Side-chain swaps in a minibinder for an AraC family regulator

A tyrosine on one of the target's strands lies where a helix and a strand of the binder come together. The target is an AraC family transcriptional regulator from Bacteroidota, possibly a single domain of it, and the binder has 81 residues. Nothing here is measured in a laboratory: structures and outcomes alike are computed.

Target sequence: MSGDYLHHPFEIVYKETDEVLKQAHRHNFFELVYIIDGTGTHCINKNKFEYCNGHLFLLTPQDMHKVTVKTTTKFFLIRFNDIYFKSQNEQASSQQKEWINKLEYIFHNTTHSPGCILKGMSDRVLVKALIDGLIKEHINKEPYHQEIIHQIVNTLISIVARNIYIKVPKRMKPDANNDDTTLKIIHYVQANIYKPELLKAEQIANAFQISVNYLSEYFKKHTGETLQTYITNYKLRLVEARLIHSDMRINEIAFELHFTDESHLNRIFKKYKGISPSGYRKQILFDKKTVIAATA

Starting binder: SEKEINERISKMSNREKLELYKRAYRELEKGNPYFKSIVSSLQSVFFKEALKKKGNYEIIIFFGGDVDYEEQLKVYERILR

Predicted complex (target, then binder):
């Protein structure tokens, strides 16, 4: 299907639908999904997010997703991949290359289950204005409209990166020496997080054609944490997402993410967050009600 | 000029726009870059009409490579029917 593979730096797609569902399957691009108009539910890797006007979602190449439309929805889709980052680097000064490398690192280091990217009203207003401006430039074709659209896309990608960056642990932020090999190892771990056999140190070392000892020393040197600690922390971020955005039982989450059992997950999660998974879920539902009442 | 192209297109019927689109993308496939502006202008007109209509369709607005112009024509025909 043509939508599964992107062979260009980016593309922009308008889609309107009142039909339920496209089963998610893998593709070679990131996708920004902006809701121009409509309501429904966006299920990303079993996490359910209700959407409405002005919501923005990021889908990574590893994500599986499904849309259940309540009211006819107008989507504005921006798709981009590693070709985008490479094309930006080819035209870039040294300072611009550093920025582009930071963006690439951030996008490859995102969780599988980000809800609406835009947490603050300031960014929601800004993104809406940029999307409206992009549409206006495309329709009116004023001088320099193609260049302006290109810069709007770059700005949108940067805004998304900023909102994701807040969630990245300090040790993993791009201020460390941003090595291409480190990013590839991180991407491999994230792409295979549900396949524990592929995450054994021997398998990772083999995939990168290096020794286990070198892999361990290299990863700790460049990230500040052991490979196993990184894997566990990434799993815990996925557990958080399931607790917030899904109906999955704790034992089902433990099974999906290959914890030994529910008790094992409970111990590790409590160490990580200070409360049990069920307690965390109850706290999030309470906090969500309070925020909705204050912002409605 | 792009302004002159847009003015001429604005005076066309939907049938005329669809026929021009079909001819224009075939000329683009032959390597005539003049027709790139005509295709681009028609795409913006079709998108403007798509924003007014309800349906189940997908329109590629901006890209850096190959477009299946025949598939896009089928979408535009549904939008303008």

That tyrosine is the target's Tyr14. In the starting model, binder residues 57 to 61 pair through their backbone with target Glu16, Tyr14 and Ile12. From the binder's third helix, Phe47 and Leu51 rest on Tyr14, with Phe47 also reaching His138 and Ile139 on a target helix. Each trial makes one or more swaps in the reference, meaning the best design so far.

The first trial, p.Phe62Tyr, is predicted to be tolerated, with essentially no change. In the loop after the binder's strand, Phe62 only grazes target Glu11 and Ile12, and Tyr62 only grazes Met1. The added hydroxyl finds no steady partner, and the reference keeps Phe62.

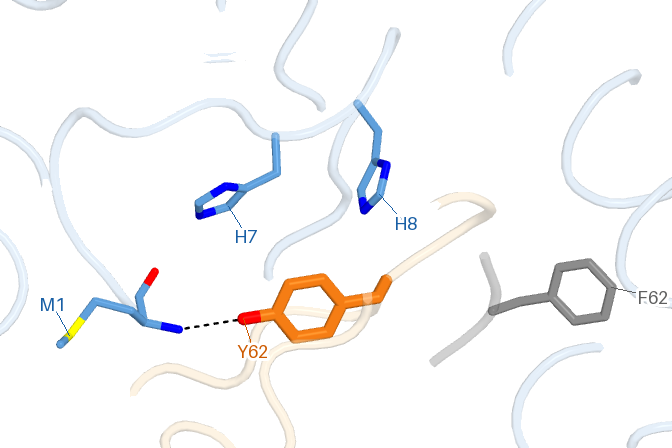
The p.Phe62Tyr swap near target Met1, His7 and His8, with the old side chain gray, the new one orange and target residues blue. Here and below, any dashes link polar atoms that lie close in one sampled model; only those that persist from model to model count as bonds in the text.

With p.Ile61Leu, predicted affinity rises. Both residues, just past the binder's strand, form a backbone hydrogen bond with target Ile12 and lie against Ile12 and His138. Leucine also reaches Tyr14 and Phe76 in this model. It branches farther from the backbone than isoleucine, which may suit this largely hydrophobic patch. Leu61 joins the reference.

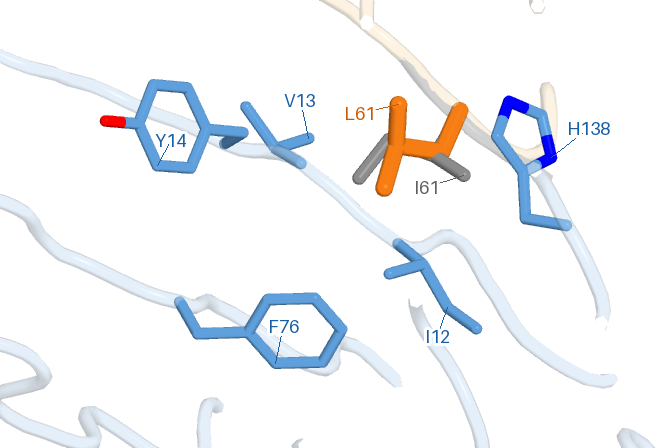
The p.Ile61Leu swap among target Ile12, Val13, Tyr14, Phe76 and His138.

The pair p.Tyr57Lys + p.Phe63Tyr is predicted to be advantageous. On the binder's strand, Lys57 keeps the tyrosine's contact with target Tyr14 and its backbone pairing with Glu16, while a side-chain hydrogen bond to Glu16 becomes a salt bridge. In the loop, Tyr63 settles against target His8, which Phe63 only brushed. This trial cannot divide the credit, and both swaps are carried forward.

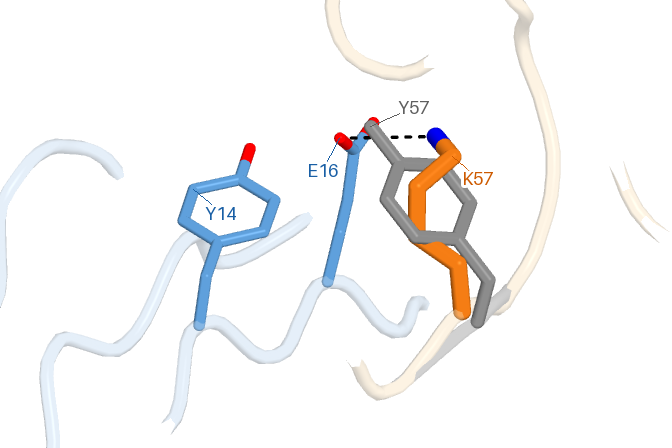
The p.Tyr57Lys swap beside target Tyr14 and Glu16.

Computed binding goes up with p.Asn6Ile. Neither residue, in the binder's first helix, has a steady contact with the target. Elsewhere, binder Ser44 gains contact with target Lys141 and binder Phe62 loses contact with Gln146, but these shifts offer no clear explanation. The reference takes Ile6.

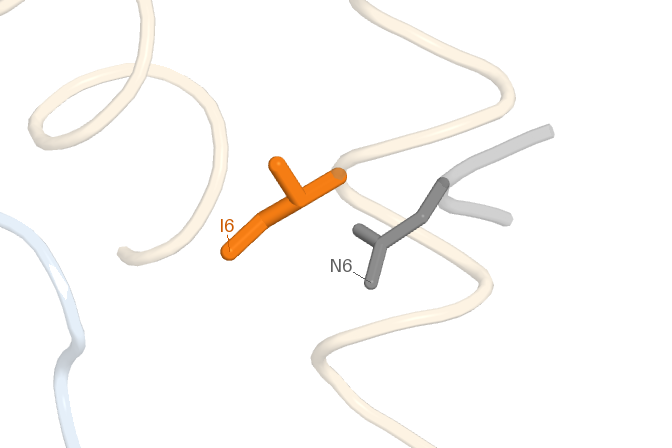
The p.Asn6Ile swap, with no target residue close enough to draw.

When p.Lys57Tyr restores the original residue, the modelled interface deteriorates. Tyrosine lies against target Tyr14 and Glu16 and keeps the backbone pairing, but offers Glu16 a neutral hydrogen bond in place of the salt bridge. Since binder Tyr63 is still present, this suggests that lysine has value of its own, probably through its charge. Lys57 stays.

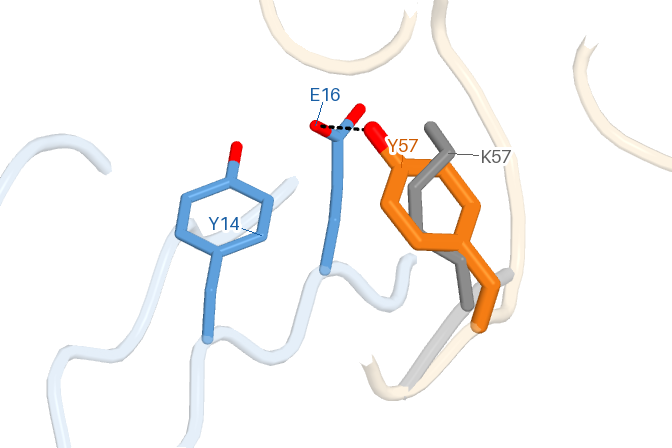
The p.Lys57Tyr swap beside target Tyr14 and Glu16.

For p.Glu2Met, the modelled interface improves. Glu2, in the binder's first helix, hardly meets target Lys141, whereas Met2 rests against it. A lysine has a hydrocarbon stem as well as a charged tip, and flexible, nonpolar methionine may make use of that surface. Met2 enters the reference.

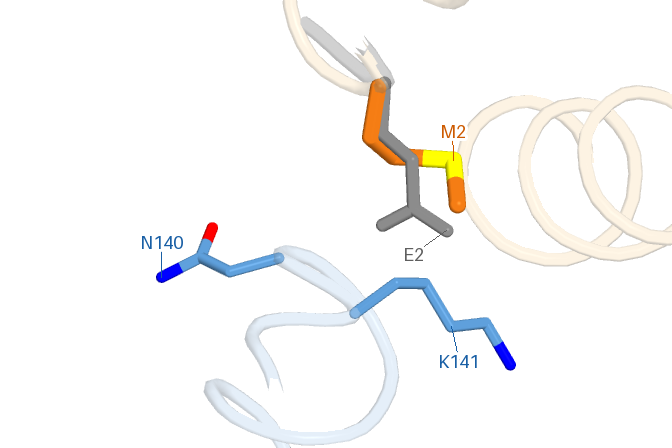
The p.Glu2Met swap near target Asn140 and Lys141.

The swap p.Gly64Met is predicted to be damaging. Gly64, in the binder's loop, skims target His8, Pro9 and Phe10. Methionine presses against these and His150, but binder Tyr63 loses its contact with Phe10. The loop may need glycine's small size or backbone freedom more than extra contact, and Gly64 is retained.

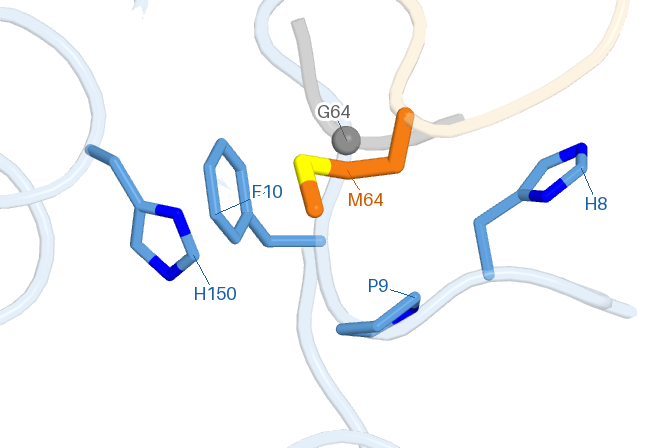
The p.Gly64Met swap among target His8, Pro9, Phe10 and His150.

Predicted affinity falls sharply with p.Leu61Phe + p.Gly65Arg. Phe61 lies against target Glu11 and Val13, giving up leucine's backbone bond to Ile12 and its packing on Ile12 and His138. Where binder Gly65 just brushed His8, arginine forms salt bridges with target Asp4 and Glu11 but approaches the like-charged Arg79. An ill-fitting ring, charge repulsion or the loss of glycine could each contribute. The trial cannot separate them, and neither swap is kept.

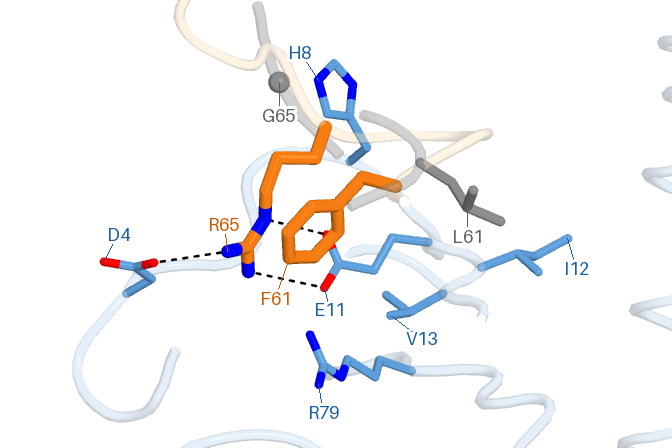
The p.Leu61Phe + p.Gly65Arg swaps near target Asp4, Glu11, Ile12, Val13 and Arg79.

With p.Gly64Tyr, computed binding goes down. Unlike the lightly touching glycine, tyrosine lies against target His8, Pro9, Phe10 and His150, and hydrogen-bonds to His150. Meanwhile, binder Tyr63 loses its hold on Phe10 and His138. As with methionine, bulk here seems to come at the neighbor's expense, so the reference is unchanged.

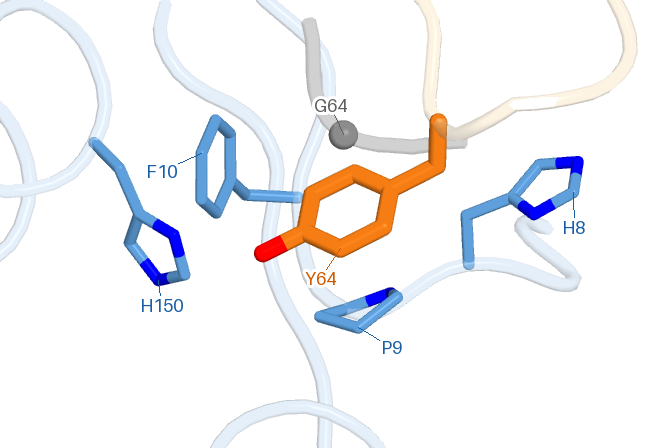
The p.Gly64Tyr swap among target His8, Pro9, Phe10 and His150.

The modelled interface deteriorates badly with p.Lys57Thr. Threonine preserves the binder strand's backbone pairing with target Glu16 but loses both the salt bridge and the contact with Tyr14. Tyrosine, which still reached both residues, cost less. The position therefore appears to reward length as well as positive charge, and Lys57 remains.

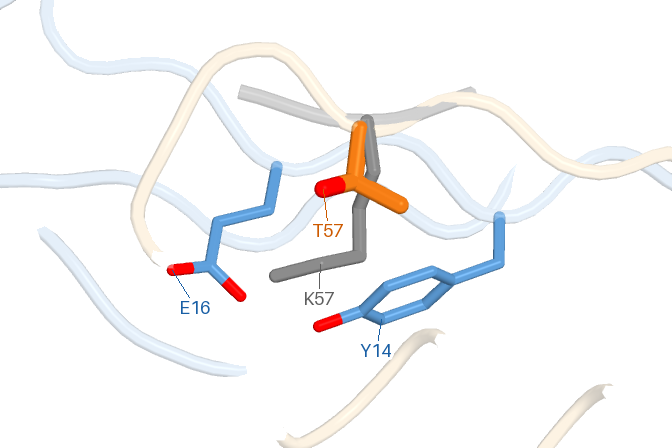
The p.Lys57Thr swap beside target Tyr14 and Glu16.

Predicted affinity falls with p.Asn56Ser. In the loop leading into the binder's strand, Asn56 rests on target Thr17 and hydrogen-bonds to Glu19 and the backbone of Asp18. Serine makes only a hydrogen bond to Thr17. Its short hydroxyl side chain probably cannot span what the amide does, and the swap is dropped.

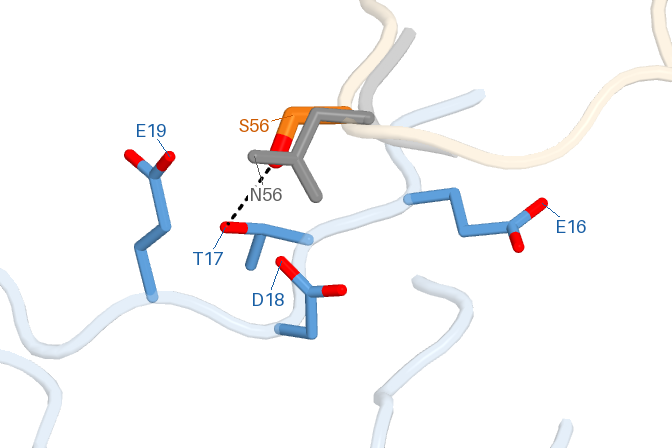
The p.Asn56Ser swap near target Glu16, Thr17, Asp18 and Glu19.

The swap p.Leu51Tyr is predicted to be severely damaging. Old and new residues both lie against target Tyr14 from the binder's third helix, while binder Tyr63 loses contact with target His145 and Gln146. The contacts do not explain so large a drop, although a longer, polar-tipped ring may fit poorly between helix and target. Leu51 stays.

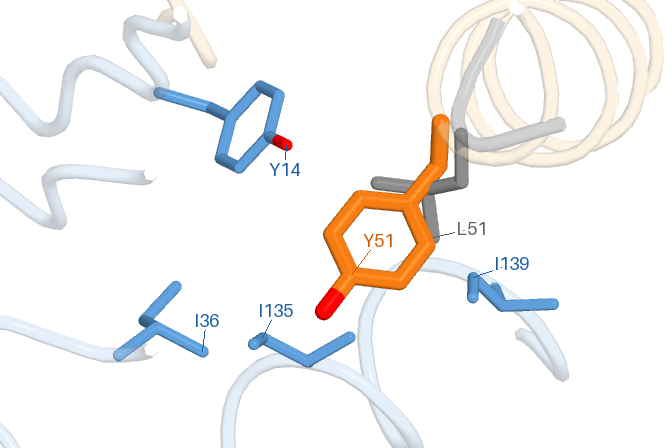
The p.Leu51Tyr swap among target Tyr14, Ile36, Ile135 and Ile139.

Computed binding goes down with p.Ile6Met. In the current reference, binder Ile6 grazes target Ile139 and Asn140, whereas Met6 has no steady contact. Binder Tyr63 also loses its interactions with target Lys141 and His145. Isoleucine outperforms both asparagine and methionine, perhaps by positioning the first helix, though the contacts leave the cause open. Ile6 is retained.

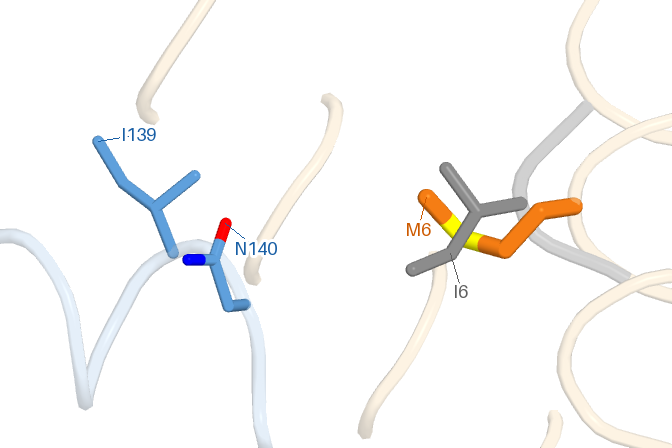
The p.Ile6Met swap near target Ile139 and Asn140.

With p.Ile59Tyr, predicted affinity falls steeply. Ile59, in the binder's strand, pairs through its backbone with target Tyr14. Tyr59 loses that pairing, instead lying against Val13 and Arg79 and hydrogen-bonding to Arg79. The whole binder shifts, and its Asn56 loses contacts with target Thr17 and Asp18. The ring seems incompatible with the original strand alignment, and the swap is discarded.

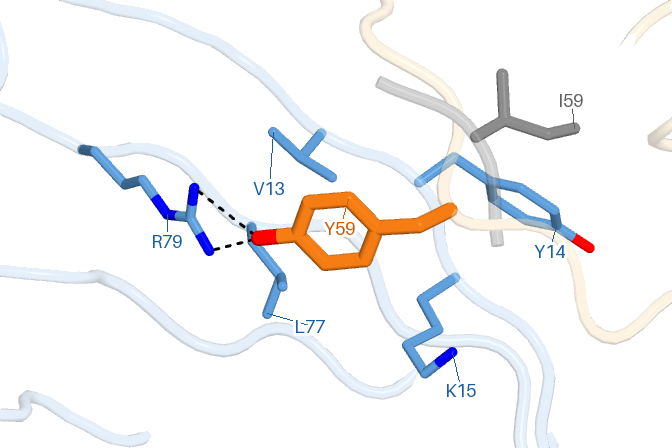
The p.Ile59Tyr swap near target Val13, Tyr14, Lys15, Leu77 and Arg79.

The best design overall carries p.Glu2Met + p.Asn6Ile + p.Tyr57Lys + p.Ile61Leu + p.Phe63Tyr. Its predicted binding is far better than that of the starting binder, and its interface is modelled with confidence.

Final binder: SMKEIIERISKMSNREKLELYKRAYRELEKGNPYFKSIVSSLQSVFFKEALKKKGNKEIILFYGGDVDYEEQLKVYERILR

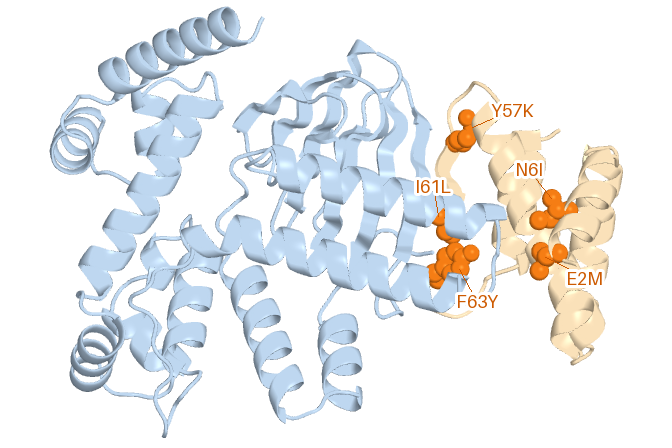
The whole final complex, with the target pale blue, the binder pale orange and side chains that differ from the start as orange spheres.

For this target, the predictions favor a binder whose backbone pairs with Ile12, Tyr14 and Glu16. Along that stretch of the binder, they favor an amide at 56, a long, positive side chain at 57, isoleucine over tyrosine at 59 and leucine at 61. Leucine is also preferred to tyrosine at 51, against target Tyr14, and the first helix does best with nonpolar Met2 and Ile6.

The final model also places binder Phe47 on target Tyr14, His138 and Ile139, and binder Glu58 in salt bridges with Lys15 and Arg79. Binder Tyr63 lies against target Phe10, His138, His145, Gln146 and Ile149, and hydrogen-bonds to His138 and Lys141. None of these binder positions is tested alone.

The predictions argue against shortening binder residues 56 or 57, putting tyrosine at 51 or 59, replacing Gly64 with a bulky residue, or combining Phe61 with Arg65. Added side-chain contacts do not pay off in these models when they come at the cost of the strand pairing or a neighbor's fit.